# Side-chain changes in a nanobody directed at a Microbacterium helix-turn-helix protein

The surface covered by the nanobody on its target, a helix-turn-helix domain protein from Microbacterium, has two parts. One is a helical face that mixes nonpolar and polar side chains. The other is an adjoining stretch of strand and loop rich in basic residues.

Target sequence: MAVAQRALSTDGAAAYLDMPPATLAYWRSIGVGPKWFKLGRRVRYDRADLDSYIDVQREASQHGRQL

Starting nanobody: DVQLVESGGGLVQPGGSLRLSCAASGDTSSIDPMGWYRQAPGKQRELVATILRDGITHYADSVKGRFTISRDNAKNTVYLQMNSLRPEDTAVYYCNAVELGTDEVNKHYWGQGTLVTVSS

Predicted starting complex, target first:
Amino acid sequence: MAVAQRALSTDGAAAYLDMPPATLAYWRSIGVGPKWFKLGRRVRYDRADLDSYIDVQREASQHGRQL
Amino acid sequence: DVQLVESGGGLVQPGGSLRLSCAASGDTSSIDPMGWYRQAPGKQRELVATILRDGITHYADSVKGRFTISRDNAKNTVYLQMNSLRPEDTAVYYCNAVELGTDEVNKHYWGQGTLVTVSS
Repeated sequence: MAVAQRALSTDGAAAYLDMPPATLAYWRSIGVGPKWFKLGRRVRYDRADLDSYIDVQREASQHGRQL
Repeated sequence: DVQLVESGGGLVQPGGSLRLSCAASGDTSSIDPMGWYRQAPGKQRELVATILRDGITHYADSVKGRFTISRDNAKNTVYLQMNSLRPEDTAVYYCNAVELGTDEVNKHYWGQGTLVTVSS
């Protein structure tokens, strides 16, 4: 089955995460942040991968707070 | 049309230090961040450190506390101070500059690389 994948642009993903688009671009350059893929020269984000990223960050924030 | 020129590689003993430099020239107005990657024989190129124009840095876990990245924005030059070097730091070190692309994939520029060998 072809899943109707919610492929968001960097601007769309940034709005979804409430982050600046430039931050997502920077994260891509250093290999962190949500998963992304290319469609030609365009960057796309699957909404499910954005949700997974949020879950990971929520968990890390609960455990990474020290001092 | 961005050119990167690295220098400072060489042979050092374990525990030693080296300082790498990389100067960017050409159309550098859109470049941010700059940084260093490395590639050891038979391994994939890996990020070492990056620095933004505003001074925000990122380091690979394997080099934290030993390497320090800095930059001179006026000269479009980035430096990597490598201290407490270990044999596993042996690699070709590549300068990297990035044009961040919000609508399109980031564009990476690479230097020719400078060899760092840590060996007794």

All structures and outcomes here are computed predictions, and none is a laboratory measurement. Residues are numbered sequentially along each chain, not by an antibody scheme.

At the start, the binder's CDR1, CDR2 and framework meet target Y26, S29 and I30, while CDR3 runs from that helix to target T10, K38, R41 and V43. Each step alters the best design so far, the incumbent, and is compared with it.

## Step 1: L52F

Binder L52, in CDR2, rests against target Y26. With phenylalanine here, the design is less likely to bind, by the model, and the starting sequence stays. No reliable placement of the variant emerges, so a clash between the rings is only a possibility.

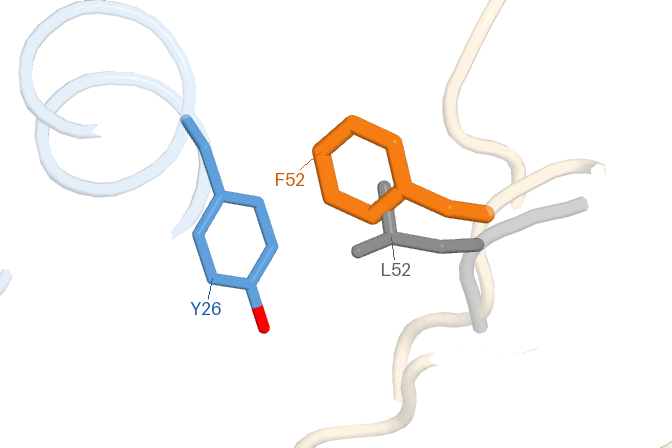
L52F beside target Y26, with the old side chain in gray, the new one in orange and the target in blue. Throughout, dashed lines are the polar contacts of just the one model drawn; a bond that most other predictions lack is treated as absent in the text.

## Step 2: L100W

Tryptophan replaces the CDR3 leucine that lies on target A25 and Y26. The change is expected to reduce affinity and is dropped. The model cannot dock the variant with confidence; the indole may be too large for the space against the helix.

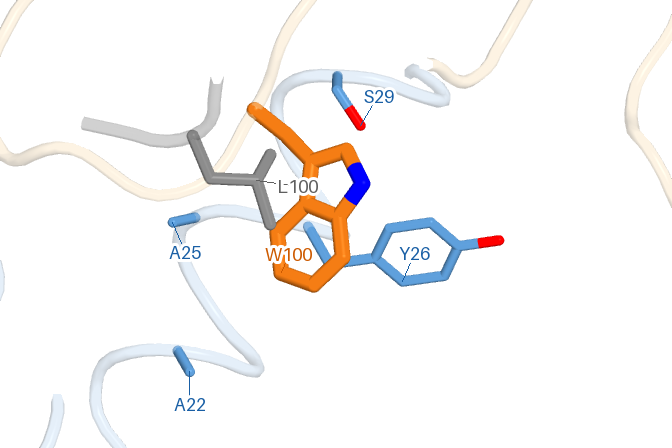
L100W with target A22, A25, Y26 and S29.

## Step 3: L100R

The same leucine, over target A25 and Y26, becomes arginine. By the model, binding is less likely, so leucine remains. The new contacts are uncertain, but a charged group is plausibly a poor partner for a methyl group and the nonpolar surface around it.

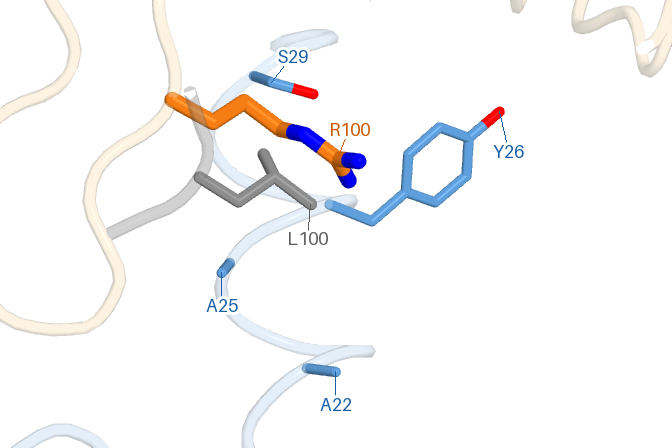
L100R with target A22, A25, Y26 and S29.

## Step 4: T50F

In CDR2, binder T50 hydrogen-bonds to target Y26 and touches I30. Phenylalanine is expected to lower affinity and is not kept. The variant has no dependable bound geometry. A ring may simply not fit where the short threonine sits.

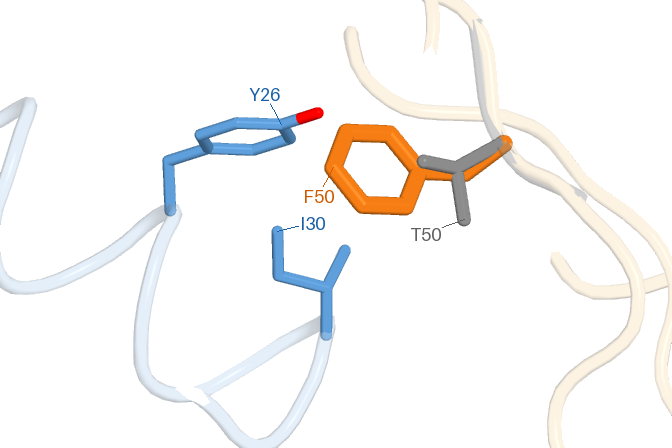
T50F, overlaid on the earlier design's pose, with target Y26 and I30.

## Step 5: G101S

Binder G101, in CDR3, forms a backbone hydrogen bond to target R28. Serine makes the design more likely to bind, by the model, and this variant becomes the incumbent. The bond to R28 persists, while binder V105 trades its contact with target V43 for one with W36. Serine finds no new partner, so it may act by restricting a loop that glycine leaves flexible.

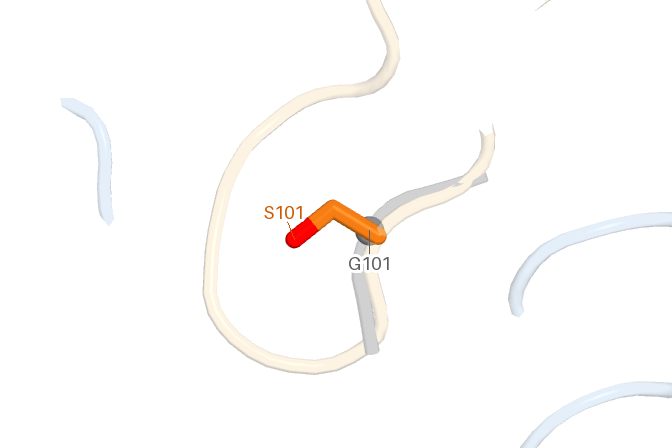
G101S, with no target residue near enough to be drawn.

## Step 6: L100K

Lysine takes the place of binder L100, which covers target A25 and Y26. A large loss of affinity is expected, and the incumbent stands. No trustworthy complex is predicted. As with arginine, the likely cost is burying a charge on a nonpolar patch.

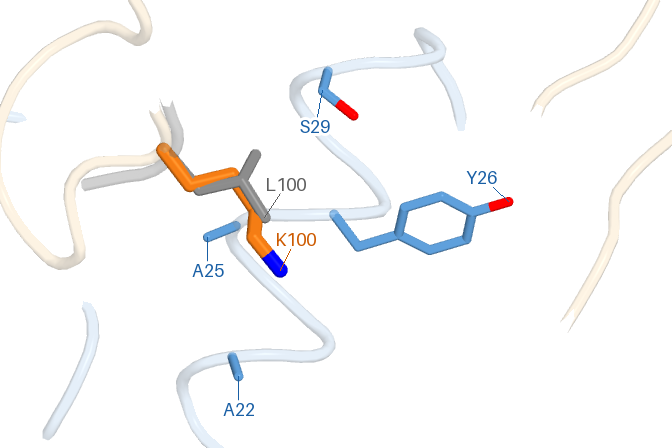
L100K with target A22, A25, Y26 and S29.

## Step 7: N106V+H108Q

Both changes fall in CDR3, where N106 hydrogen-bonds to the backbone of target A25 and H108 leans on target S29. The model finds this variant far less likely to bind, and it is discarded. Its placement is unresolved. Valine's side chain cannot make the asparagine's hydrogen bond, but either change could be responsible.

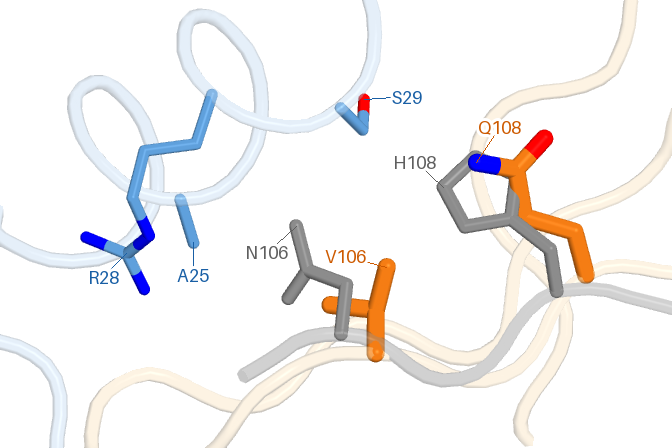
N106V+H108Q with target A25, R28 and S29.

## Step 8: T102R+E104D

In CDR3, T102 touches target T10 and P21 and bonds to T10 through its backbone, while E104 lies along target R41 in a salt bridge. Together the changes are expected to reduce affinity, and neither is retained.

Binder R102 keeps the T10 bond and the P21 contact, adding a backbone bond to target R28 and a salt bridge to D11. Binder D104 pairs with target R41 and R42, and binder D103 pairs with R42 and no longer sits near the like charge of target D11. Packing against target T10 and R41 is lost, however. Salt bridges carry a desolvation cost, and these may not repay the lost packing.

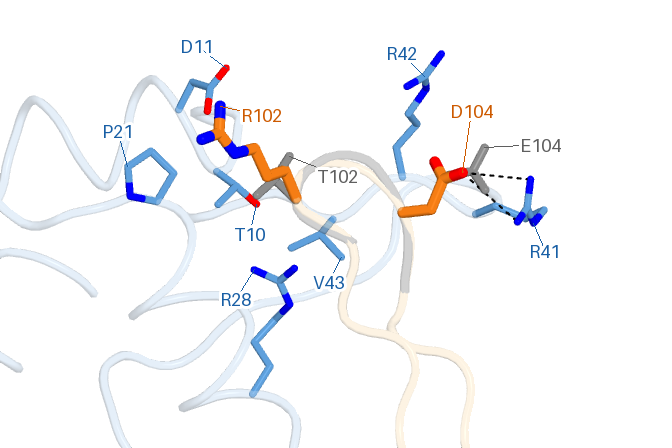
T102R+E104D with target T10, D11, P21, R28, R41, R42 and V43.

## Step 9: P33M+T102W

Binder P33, in CDR1, sits against target Y26, and binder T102 against target T10 and P21. With methionine and tryptophan in their places, binding is much less likely, by the model, and the incumbent is unchanged. No convincing arrangement is found. Losing proline's rigidity or adding tryptophan's bulk could each explain this.

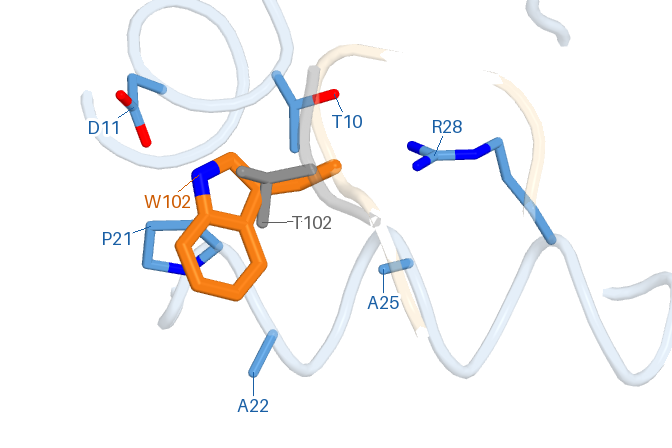
T102W with target T10, D11, P21, A22, A25 and R28.

## Step 10: P33N+N106S

This step replaces the binder proline on target Y26 and the asparagine bonded to the backbone of target A25. Expected affinity is essentially unchanged, so the incumbent is kept.

Binder N33 still contacts target Y26, but S106 only grazes A25. Binder T102 gains a backbone bond to target R28 and binder D103 a salt bridge to target R42, while binder V105 loses its backbone pairing with target R41. Gains and losses may cancel, and neither original residue appears indispensable.

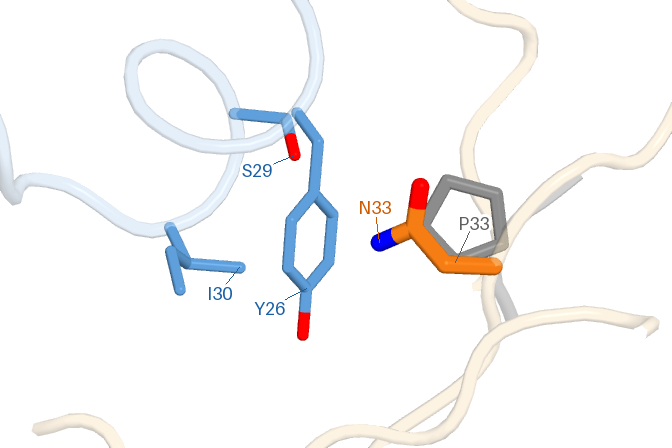
P33N with target Y26, S29 and I30.

## Step 11: L100V

Binder L100, on target A25 and Y26, is shortened to valine. This is expected to reduce affinity sharply and is rejected. The model settles on no clear binding mode. Since larger, charged and smaller replacements all fare worse, the site probably needs leucine's reach and shape as well as its nonpolar character.

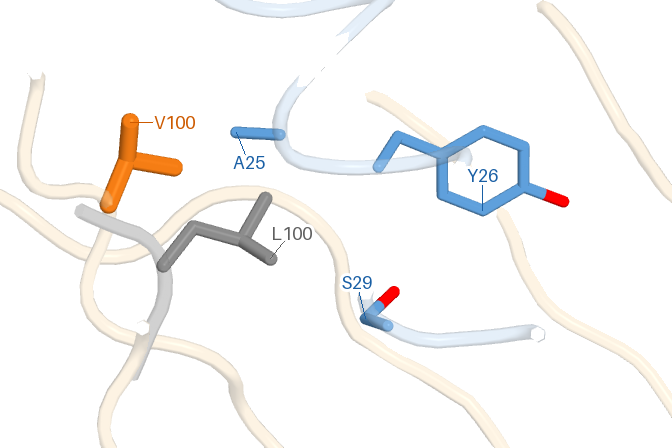
L100V with target A25, Y26 and S29.

## Step 12: S101T+H108N

In CDR3, S101 bonds through its backbone to target R28, and H108 contacts target S29. The double variant is far less likely to bind, by the model, and is set aside without a credible bound structure. Threonine's branch might strain the loop. Alternatively, H108 may matter, as it is also replaced in step 7, but it is never changed alone.

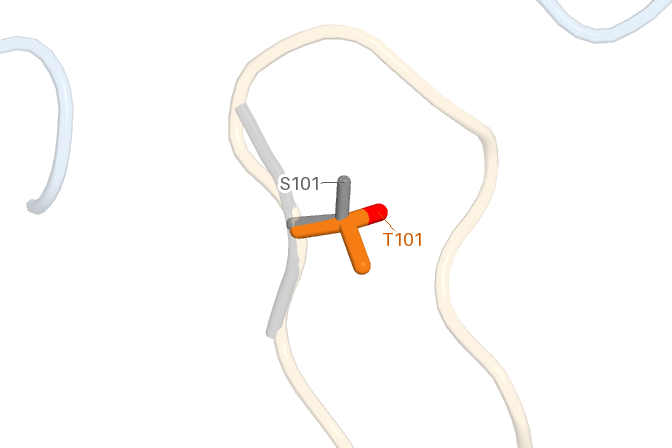
S101T, with no target residue within drawing range.

## Step 13: T102Y

Tyrosine replaces binder T102, which touches target T10 and P21. Affinity is expected to fall greatly, so threonine stays. Y102 makes backbone bonds to target T10 and R28 and contacts P21 and A22, but no longer packs against T10. Arginine loses the same contact in step 8, suggesting that long side chains fit this corner poorly.

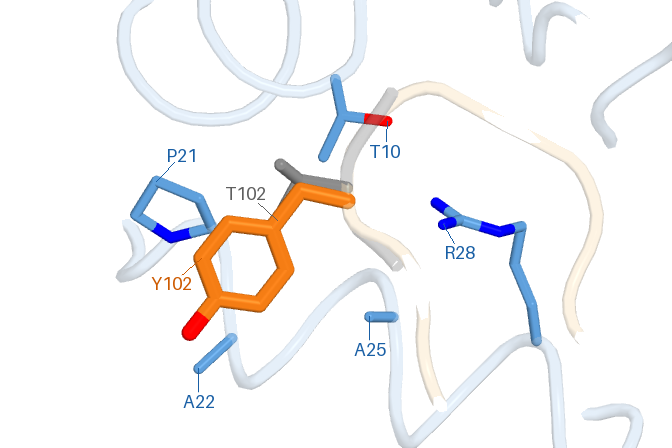
T102Y with target T10, P21, A22, A25 and R28.

## Step 14: T50K

Binder T50, bonded to target Y26 and adjacent to I30, becomes lysine. The model rates binding as far less likely, and the change is abandoned. Contacts cannot be assigned reliably. Taken with T50F, the result suggests limited room here, with charge perhaps an added penalty.

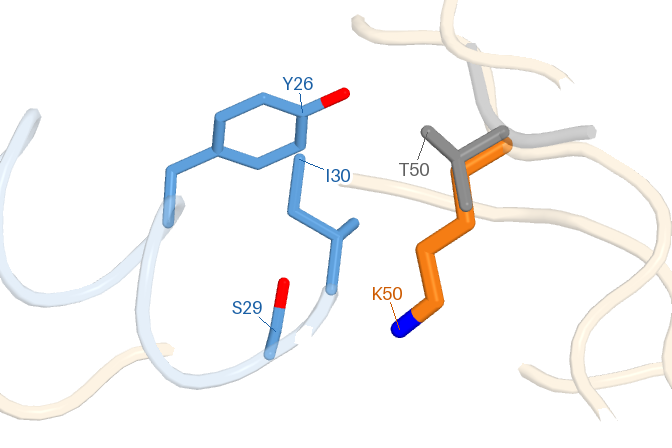
T50K with target Y26, S29 and I30.

## Step 15: S29F+T102I

The binder's own S29, in CDR1, has no consistent target contact, whereas its T102 meets target T10 and P21. The pair is expected to enhance affinity, and both changes enter the incumbent.

Binder I102 keeps the backbone bond and the packing on target T10 and P21, and also reaches A22. Isoleucine is β-branched like threonine but offers more nonpolar surface, a plausible source of the gain. Binder F29 still has no steady partner, although a contribution from it cannot be excluded.

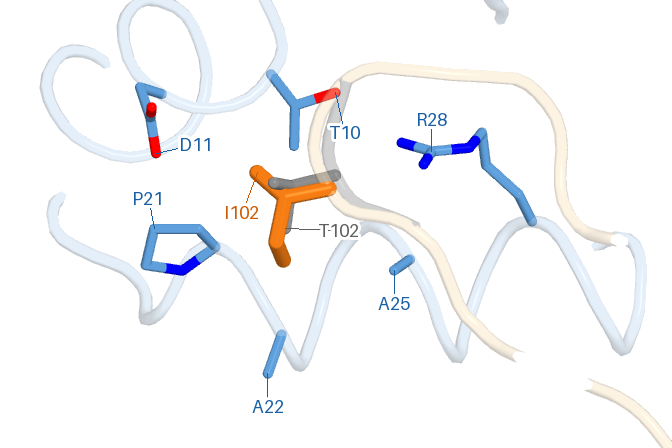
T102I with target T10, D11, P21, A22, A25 and R28.

## Step 16: H58S

Binder H58, in CDR2, lies against target I30. Serine leaves the design less likely to bind, by the model, and histidine is retained. S58 hardly reaches I30, so the loss probably reflects poorer coverage of that nonpolar side chain.

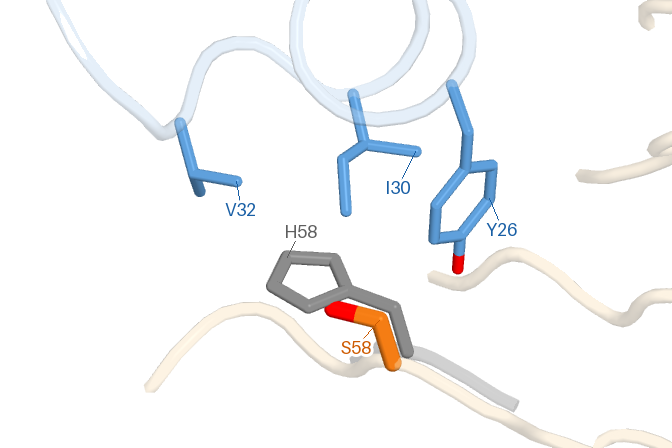
H58S with target Y26, I30 and V32.

## Step 17: D103V

In CDR3, D103 pairs backbone to backbone with target V43, and its carboxylate lies near that of target D11. Higher affinity is expected with valine, which is carried forward. Binder V103 preserves the backbone pairing and packs against target R42. Relief of charge repulsion, the added packing and valine's preference for extended backbones may all contribute.

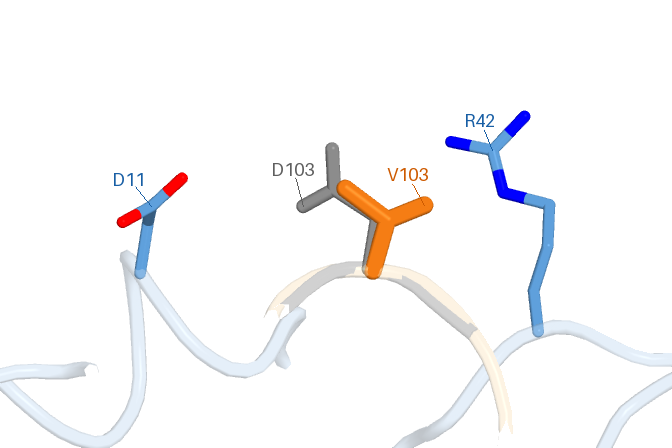
D103V with target D11 and R42.

## Step 18: I102S

Serine replaces binder I102, which spans target T10, P21 and A22. By the model, the variant is much less likely to bind, and isoleucine stays. S102 still bonds to and touches target T10 but loses P21 and A22. This single change supports the inference that covering those helix residues matters.

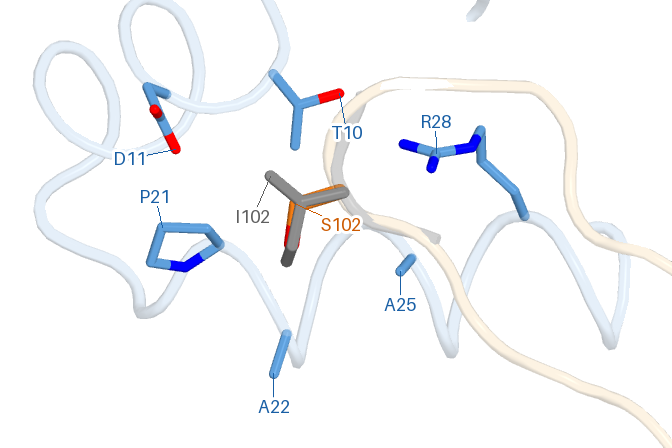
I102S with target T10, D11, P21, A22, A25 and R28.

## The resulting design

The best design overall is that of step 17, carrying S29F+G101S+T102I+D103V. By the model, it is far more likely to bind than the starting nanobody, and its interface is predicted with moderate confidence.

Final sequence: DVQLVESGGGLVQPGGSLRLSCAASGDTFSIDPMGWYRQAPGKQRELVATILRDGITHYADSVKGRFTISRDNAKNTVYLQMNSLRPEDTAVYYCNAVELSIVEVNKHYWGQGTLVTVSS

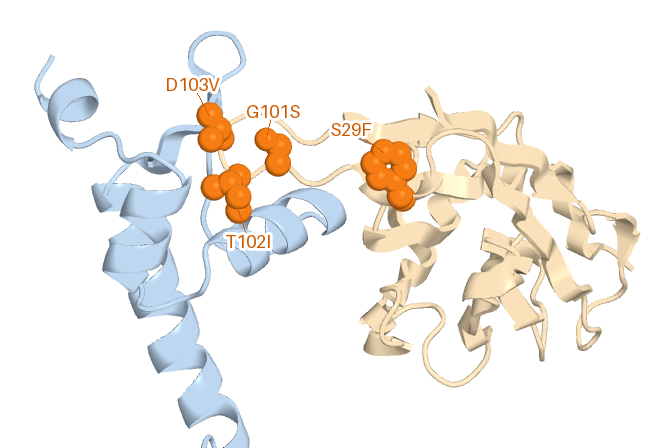
The final complex, with the target in pale blue, the binder in pale orange and the side chains that differ from the start as orange spheres.

## What the predictions favor

On the target's helical face, the predictions favor closely fitted, uncharged side chains. Binder L100 covers target A25 and Y26, binder P33 and L52 also meet Y26, and binder L47, T50 and H58 surround target I30. Leucine is preferred at 52 and 100, compact threonine at 50, and histidine over the shorter serine at 58. Binder Y37 and N106 hydrogen-bond to the target backbone at S29 and A25, respectively, although P33N+N106S is tolerated.

Along CDR3, backbone hydrogen bonds tie binder positions 101, 102, 103 and 105 to target R28, T10, V43 and R41, respectively. The favored side chains are serine at 101, a medium-sized, branched nonpolar residue at 102, and valine at 103. Binder E104 keeps its salt bridge with target R41, and binder V105 rests on target W36 and K38.

The predictions argue against aromatic rings at binder positions 50, 52, 100 and 102, positive charge at 50 and 100, shortened side chains at 58, 100 and 102, and an acidic residue beside target D11. Extra salt bridges alone are no assurance of higher predicted affinity.